Antibody substitutions at an interface with 4-oxalocrotonate tautomerase

The target was 4-oxalocrotonate tautomerase: MAQIKIYGVREQLNPVKEQLSEVIHSCVVDAFELPADKKFHRFFPMSREDFRFPDGRTDRYTVIEISIFEGRTVEAKKQLIRLLFERIQHTLHVSSQDVEITIFETPQHNWGIRGLPGDELALGYKVNI

The starting antibody Fv, numbered sequentially along each chain, was: VH: EVQLVQSGAEVKKPGSSVKVSCKASGYSFKSARYSWVRQAPGQGLEWMGVIIPLLNLTNYAQKFQGRVTITADESTSTAYMELSSLRSEDTAVYYCARDGEESAANLAYWGQGTLVTVSS VL: NFMLTQPHSVSESPGKTVTISCTRSSGSITEQTVQWYQQRPGSAPTTVIYEDSKRPSGVPDRFSGSIDSSSNSASLTISGLKTEDEADYYCQSRDIITQAIVFGGGTKLTVL

The two are predicted to dock like this:
Amino acid sequence: MAQIKIYGVREQLNPVKEQLSEVIHSCVVDAFELPADKKFHRFFPMSREDFRFPDGRTDRYTVIEISIFEGRTVEAKKQLIRLLFERIQHTLHVSSQDVEITIFETPQHNWGIRGLPGDELALGYKVNI
Amino acid sequence: EVQLVQSGAEVKKPGSSVKVSCKASGYSFKSARYSWVRQAPGQGLEWMGVIIPLLNLTNYAQKFQGRVTITADESTSTAYMELSSLRSEDTAVYYCARDGEESAANLAYWGQGTLVTVSS
Amino acid sequence: NFMLTQPHSVSESPGKTVTISCTRSSGSITEQTVQWYQQRPGSAPTTVIYEDSKRPSGVPDRFSGSIDSSSNSASLTISGLKTEDEADYYCQSRDIITQAIVFGGGTKLTVL
Repeated sequence: MAQIKIYGVREQLNPVKEQLSEVIHSCVVDAFELPADKKFHRFFPMSREDFRFPDGRTDRYTVIEISIFEGRTVEAKKQLIRLLFERIQHTLHVSSQDVEITIFETPQHNWGIRGLPGDELALGYKVNI
Repeated sequence: EVQLVQSGAEVKKPGSSVKVSCKASGYSFKSARYSWVRQAPGQGLEWMGVIIPLLNLTNYAQKFQGRVTITADESTSTAYMELSSLRSEDTAVYYCARDGEESAANLAYWGQGTLVTVSS
Repeated sequence: NFMLTQPHSVSESPGKTVTISCTRSSGSITEQTVQWYQQRPGSAPTTVIYEDSKRPSGVPDRFSGSIDSSSNSASLTISGLKTEDEADYYCQSRDIITQAIVFGGGTKLTVL
């Protein structure tokens, strides 16, 4: 399970959000082996006055917050980060200077999915470690 | 059902190039992943590379880097593999394969294969 | 990239059980899922196991897959062997860093 929030300046984010969603998902698929059709993405286009960032970033500055079950290896998480920078730059021409990424890990029992605690739903399912 | 139909067998001379086509059925061509896998006579399966047409992303096996080019034509739902500077050891059946809807890790759909024979 | 090593051949009688091993040379077998493919002569491969232990629709439940992290290997087990199971079997995984697909060398299963 990967729940992803994407934040950016409205005028820059809105035109690319469909393509950015596909790029982000391709990275999660390759790093974590998640299903190709299981995208859980929320886009937060923000006014410039509400989206602050230091000099050296442009209006293309994009923040990506990724919530996952605990248990992925350090190497898989690092690979996700590398793929995100590489593919966002390749496909969308957004510089790595304009992308920041945070991964949040949460124990399976702290998730609510389809009406159950996550550890009760994922009967025998282990995170691809 | 997804089907992958490949171009016909080819006979090539050393030093030439070959381009094999793989026509996919269905509406999801652009978002799927298409791998090329070859098999020399009496040998095992060997992955050559992949394309994700939606992202125009390719990844090639190191052995074939510089000789292989994988492309896609969205208007015809067709993937292509071109192998240049052919040698006799490139004689093989070349397969295209597509990932599964439930798992990108699984090469769920395979073309019928294309025999490429390289002989002097 | 790592290598996946399979026995060259295995044989067993109809009705019996066979296990085909797939050992990863470096890094952990658990880093990425393992798939298993069946290939009959003159035909393209078909999946019999994906994501370590899942069967595609239409694959009999006598086919099973497992992972043994202590031996750094995957296994395909075929119980109740039938003559139609005679084929080549390949394991497959992926290098998480390079994203390359890696096949095992293949195992010829003979049903005697």

All structures and outcomes described here are computed predictions, plausible but untested by experiment.

Trial 1. VH E102I and VH A105K altered two CDR-H3 residues that only grazed the target, Glu102 at target Pro35 and Ala105 at target Glu33. Judged against the starting design, the first baseline, the pair conferred greatly diminished predicted binding and was dropped. No reliable binding pose emerged, so the contacts could not explain the loss.

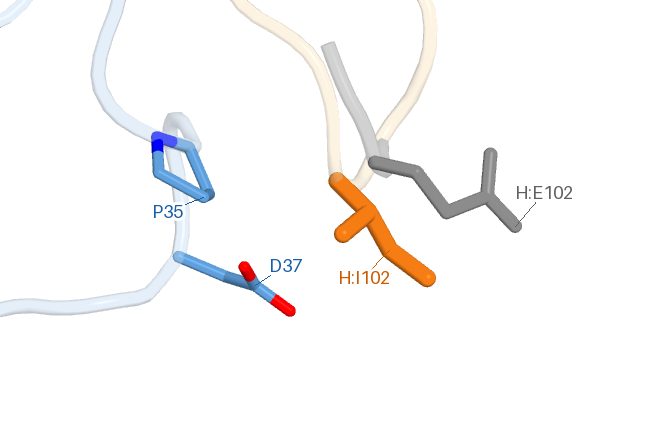
VH E102I is overlaid on the earlier pose, with the old side chain gray, the new one orange, and target Pro35 and Asp37 blue. Only one of the repeated predictions is pictured each time, with dashes for its possible hydrogen bonds; the text follows the consensus of the predictions, so the two can differ.

Trial 2. VH L57H was combined with VL I96Y. VH Leu57 lay against target Arg87 and His90, while VL Ile96 packed against target Ala76 and Gln79 and hydrogen-bonded to the latter through its backbone. With both introduced, the predicted verdict for binding was severe impairment, and the baseline stood. The variant could not be placed with confidence. Rings may have fitted poorly where aliphatic side chains had met the target's helices, though neither substitution could be blamed alone.

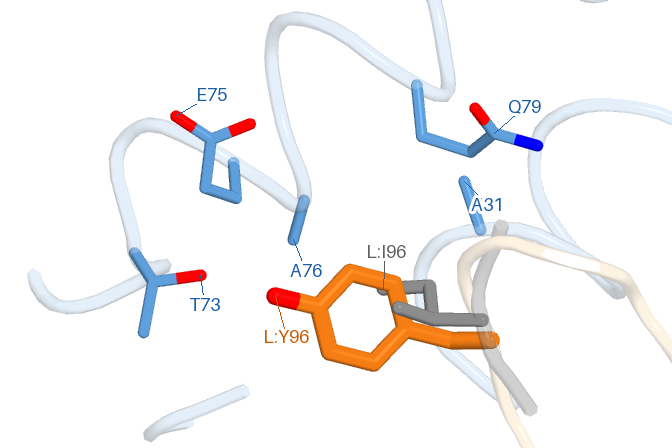
VL I96Y is shown with target Ala31, Thr73, Glu75, Ala76 and Gln79.

Trial 3. VH R33E accompanied VH L55M. VH Arg33 formed a salt bridge with target Asp30, touched Val29 and hydrogen-bonded to the Ser26 backbone, although it lay near the like charge of target Arg87. VH Leu55 rested on target Glu22 and Val23. Benchmarked against the baseline, the variant ranked far lower for predicted binding and was discarded. Its pose was uncertain, but exchanging attraction to target Asp30 for repulsion was a plausible cause.

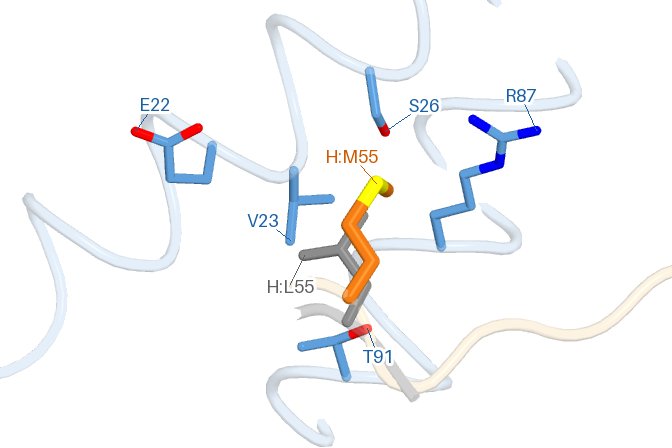
VH L55M is overlaid on the earlier pose beside target Glu22, Val23, Ser26, Arg87 and Thr91.

Trial 4. VH L57S shortened the leucine that met target Arg87 and His90, and VL E31W enlarged a residue that brushed target Ile129. Relative to the baseline, they conferred much weaker modelled binding and were not kept. The model settled on no dependable pose. Serine may have given up useful packing, or tryptophan may have crowded the interface.

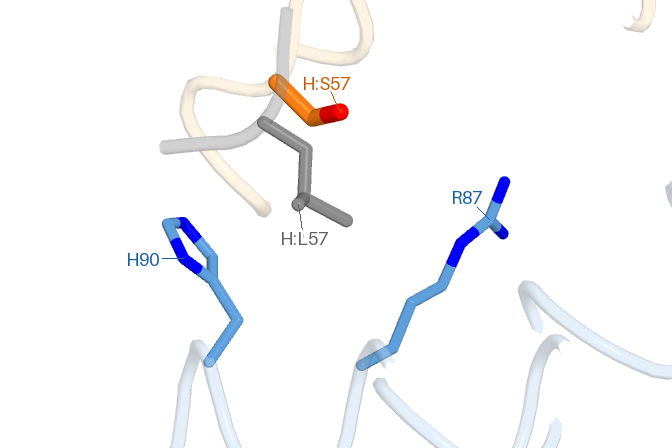
VH L57S is shown with target Arg87 and His90.

Trial 5. VH L55V and VH L57E changed the CDR-H2 leucines that covered target Glu22 and Val23, and target Arg87 and His90, respectively. The computed verdict for binding was severe impairment, leaving the baseline in place. No trustworthy pose was obtained. Although glutamate could in principle pair with target Arg87, the loss of nonpolar surface across this loop probably mattered more.

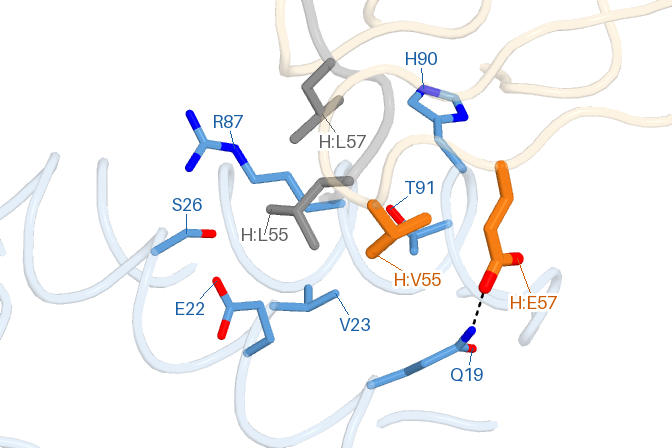
VH L55V and VH L57E are shown with target residues including Glu22, Val23, Arg87 and His90.

Trial 6. VH E101N was paired with VL Q99H. VH Glu101 made only glancing contact with target Ala36 and Asp37, whereas VL Gln99 packed against target Asp30. The variant ranked far below the baseline for predicted binding and was set aside. Without a credible pose, the contacts offered no explanation.

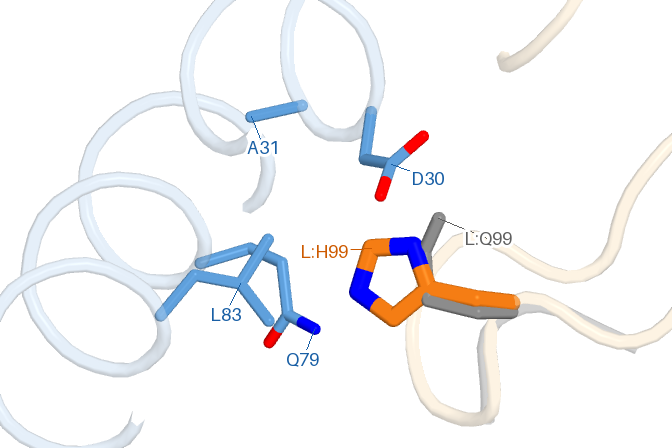
VL Q99H is overlaid on the earlier pose beside target Asp30, Ala31, Gln79 and Leu83.

Trial 7. VL I97L changed a CDR-L3 residue that touched target Glu75 and hydrogen-bonded through its backbone to target Gln79. Judged against the baseline, it conferred essentially no change in predicted binding, and isoleucine was retained. Leucine kept the hydrogen bond but lost the packing, suggesting that the main chain mattered more here than the side chain.

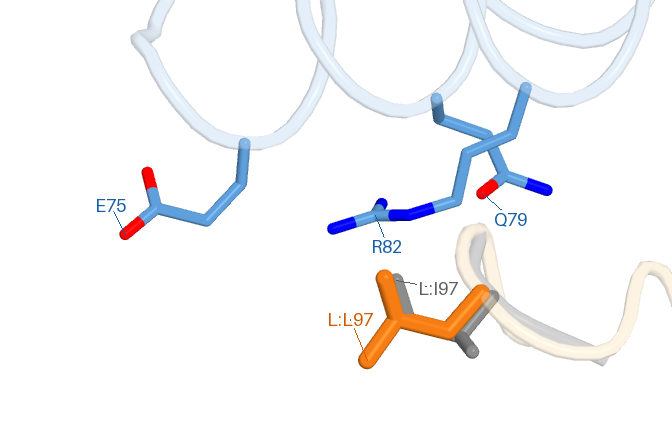
VL I97L is shown with target Glu75, Gln79 and Arg82.

Trial 8. VH L54I and VL Q32R replaced residues lying against target Glu22 and Glu33, respectively. With both introduced, the predicted verdict for binding was improvement, and the variant became the baseline. Both contacts persisted, and VL Arg32 added a hydrogen bond to the backbone of target Ala31. Elsewhere, VL Asp52 met target Lys126 and VL Ile96 reached target Glu75, while VL Arg94 lost its packing against target Asp30. Arginine's reach and charge may have suited this acidic region, but its contribution was not isolated.

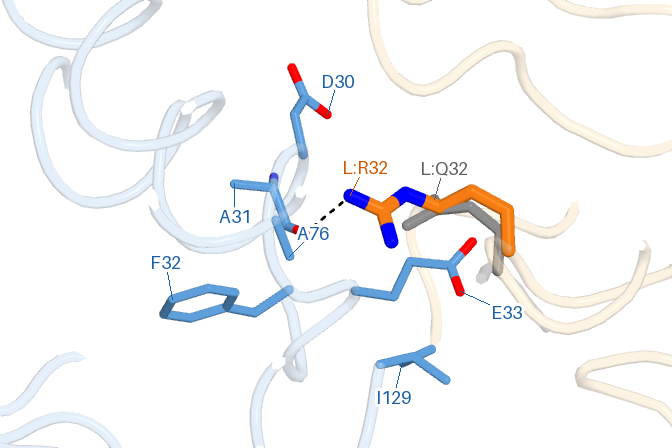
VL Q32R is shown with target residues including Asp30, Ala31 and Glu33.

Trial 9. VH N56D altered a residue that skimmed target His90, while VL R32Q removed the arginine that engaged target Ala31 and Glu33. Benchmarked against the baseline, the variant ranked lower for predicted binding and was dropped. VH Asp56 gained a backbone hydrogen bond to target His90. VL Gln32 still touched target Glu33 but lacked the bond to Ala31, and the recently gained VL contacts with target Lys126 and Glu75 disappeared. This reversal suggested that arginine had helped in this background.

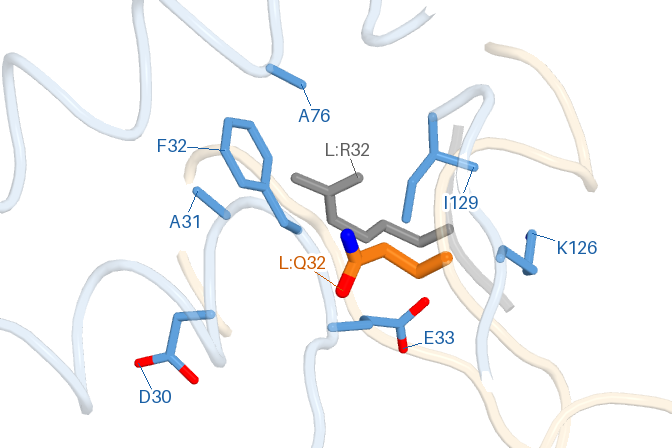
VL R32Q is shown with target residues including Ala31, Glu33 and Lys126.

Trial 10. VH E101A trimmed the glutamate at the fringe of target Ala36 and Asp37, and VL A100V enlarged a residue with no lasting target contact. Together they conferred no appreciable change in modelled binding, and the baseline stood. Neither new residue engaged the target any further, consistent with both side chains being peripheral.

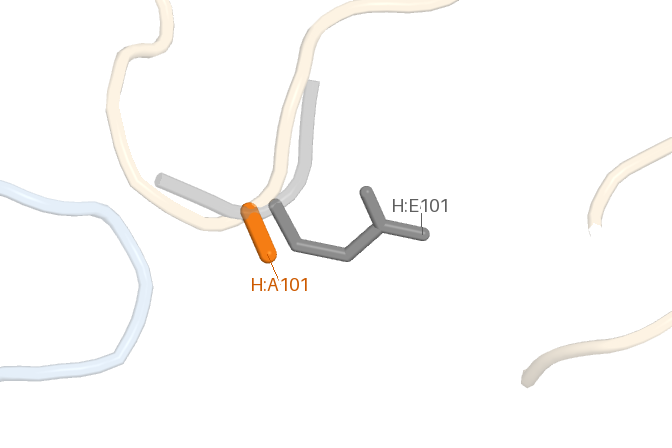
VH E101A is shown with no target residue near enough to draw.

Trial 11. VL I96L exchanged the isoleucine that packed against target Glu75, Ala76 and Gln79 and made a backbone hydrogen bond to Gln79. The computed verdict for binding was improvement, and leucine entered the baseline. It had the same partners, so the contacts alone did not explain the gain. Moving the side-chain branch farther from the backbone may have allowed a better fit against the helix.

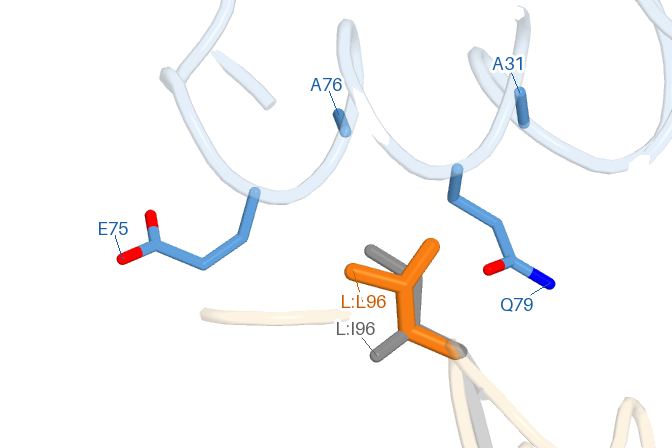
VL I96L is shown with target Ala31, Glu75, Ala76 and Gln79.

Trial 12. VH N56D, at the edge of target His90, was combined with VL R94K, which replaced an arginine salt-bridged to target Asp30. The variant ranked about equally with the baseline for predicted binding and was not adopted. Lysine preserved the salt bridge, so either cation appeared to serve. New backbone hydrogen bonds from VH Asp56 to target His90 and from VH Leu55 to target Thr91 brought no evident net benefit.

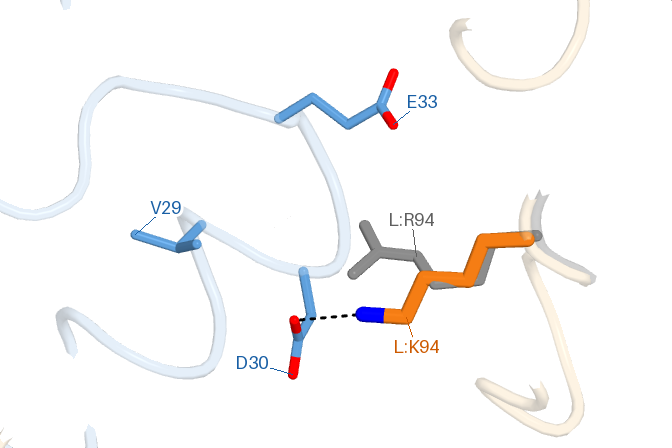
VL R94K is shown with target Val29, Asp30 and Glu33.

Trial 13. VH L55F enlarged the leucine on target Glu22 and Val23, and VL R94P replaced the arginine paired with target Asp30. Judged against the baseline, they conferred greatly diminished predicted binding and were discarded. VH Phe55 extended its packing to target Ser26 and Thr91, but VL Pro94 lost the salt bridge and merely grazed target Glu33. The missing charge or proline's constraint on the loop was a likely cause, although a cost from phenylalanine's bulk could not be excluded.

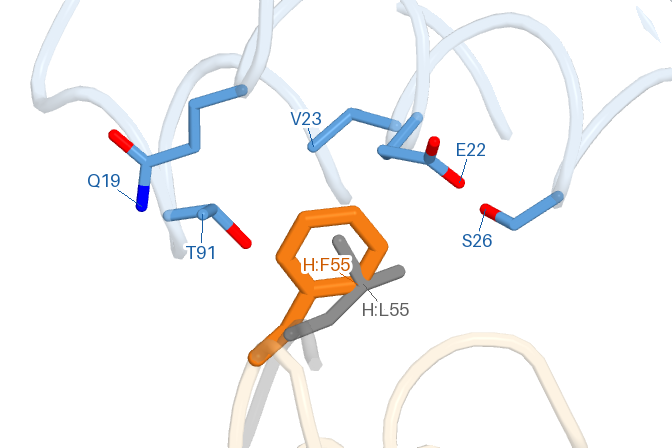
VH L55F is shown with target Gln19, Glu22, Val23, Ser26 and Thr91.

Trial 14. VH E101G removed a side chain in faint contact with target Ala36 and Asp37, while VL I97R changed a residue whose backbone bonded to target Gln79. The predicted verdict for binding was essentially no change, and neither was carried forward. VH Gly101 formed a main-chain hydrogen bond with the backbone of target Ala36, and VL Arg97 kept the bond to target Gln79. Reliance on backbone contacts probably explained the tolerance of such different side chains.

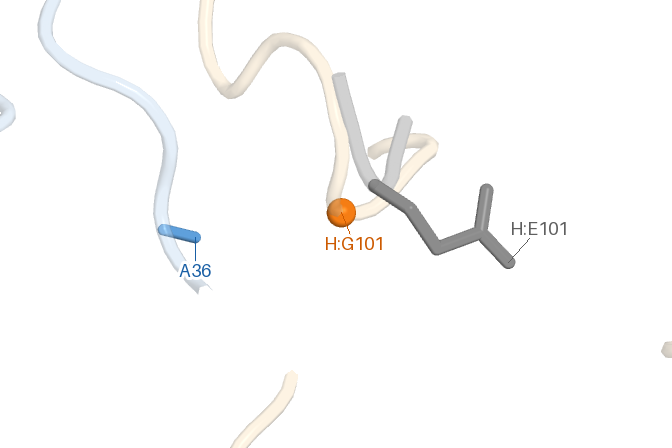
VH E101G is shown with target Ala36.

Trial 15. VH D99N accompanied VL R32Q. VH Asp99 had no persistent target contact, whereas VL Arg32 bonded to the backbone of target Ala31 and packed against target Glu33, by now also forming a salt bridge with it. Benchmarked against the baseline, the variant ranked higher for predicted binding and replaced it. VH Asn99 only brushed target Ala36, and VL Gln32 kept just the packing. Backbone hydrogen bonds appeared from VH Leu55, VH Glu102 and VL Thr30 to target Thr91, Ala36 and Lys126, respectively. VH Arg33 lost its bond to target Ser26, and VL Thr33 and Asp52 ceased packing against target Lys126. Since VL R32Q had accompanied a loss in trial 9, VH D99N was the likelier contributor, perhaps by resettling CDR-H3 or reducing negative charge near an acidic surface, but it was not tested alone.

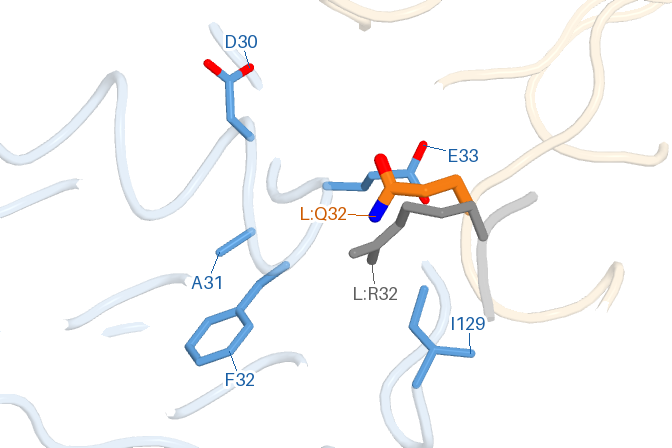
VL R32Q is shown with target Asp30, Ala31, Phe32, Glu33 and Ile129.

Trial 16. VH L57S shortened the leucine on target Arg87 and His90, and VL T30H changed the residue whose backbone bonded to target Lys126. The pair conferred diminished modelled binding, so the baseline stood. VH Ser57 scarcely reached target His90, and VL His30 held no stable contact. These losses apparently outweighed new polar links from VH Arg33, VH Glu101 and VL Arg94 to target Ser26, Asp37 and Glu33, respectively.

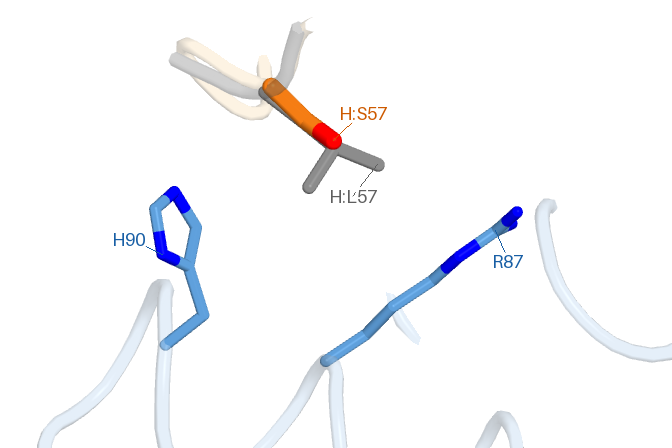
VH L57S is shown beside target Arg87 and His90.

Trial 17. VH I54R replaced the isoleucine on target Glu22. VL T33H replaced a threonine that held target Glu33 through packing and both backbone and side-chain hydrogen bonds. With both introduced, the predicted verdict for binding was little or no change, and the baseline was retained. VH Arg54 and VH Lys30 formed salt bridges with target Glu18, while VH Lys30 and Ser31 took up contact with target Glu22. VL His33 lost the side-chain hydrogen bond but added packing against target Lys126. Gains and losses may have roughly cancelled.

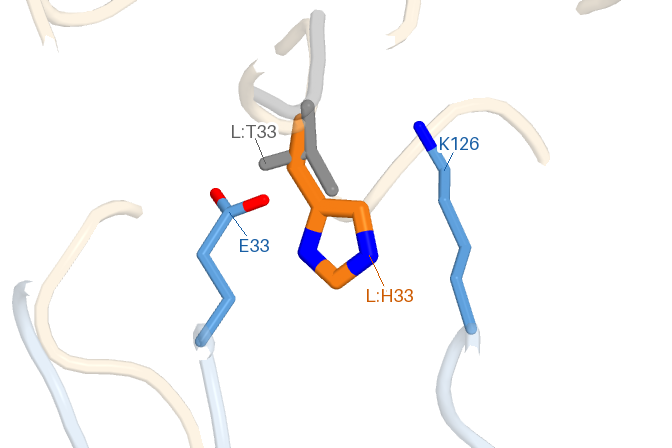
VL T33H is shown with target Glu33 and Lys126.

The best design was that of trial 15, which differed from the start by VH L54I, VH D99N and VL I96L. It ranked far above the start for predicted binding, and its interface was modelled with confidence. Its sequence was: VH: EVQLVQSGAEVKKPGSSVKVSCKASGYSFKSARYSWVRQAPGQGLEWMGVIIPILNLTNYAQKFQGRVTITADESTSTAYMELSSLRSEDTAVYYCARNGEESAANLAYWGQGTLVTVSS VL: NFMLTQPHSVSESPGKTVTISCTRSSGSITEQTVQWYQQRPGSAPTTVIYEDSKRPSGVPDRFSGSIDSSSNSASLTISGLKTEDEADYYCQSRDLITQAIVFGGGTKLTVL

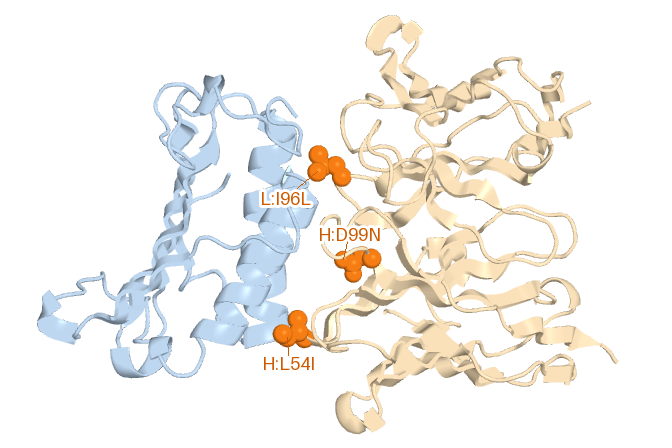
The final complex is shown with the target pale blue, the binder pale orange, and side chains that differ from the start as orange spheres.

The predictions favored a binder that met target Asp30 with positive charge, from arginine at VH 33 and arginine or lysine at VL 94, with VL Gln99 packed alongside. Target Glu33 was held by VL Thr33 and by glutamine or arginine at VL 32. Against the helices, the predictions favored aliphatic side chains: VH Ile54 and Leu55 around target Glu22 and Val23, VH Leu57 on target Arg87 and His90, and VL Leu96 among target Ala31, Glu75, Ala76 and Gln79. Leucine at VL 96 was the only gain traced to a single substitution, while the preference for neutral asparagine at VH 99 was inferred. Backbone hydrogen bonds to target Ala36, Gln79, His90, Thr91 and Lys126 completed the interface, together with a salt bridge from VL Asp52 to target Lys126 and contact between VL Lys54 and target Gly124. VL 97 and VH 54 appeared to allow varied side chains.

The predictions disfavored removing either cation beside target Asp30 or putting a polar residue at VH 57. They also counselled caution with residues other than leucine at VH 55, with bulky or aromatic replacements at VL 30, 31, 96 and 99, and with VH E102I alongside VH A105K. Each of these warnings came from paired substitutions, so the share of any single change remained uncertain.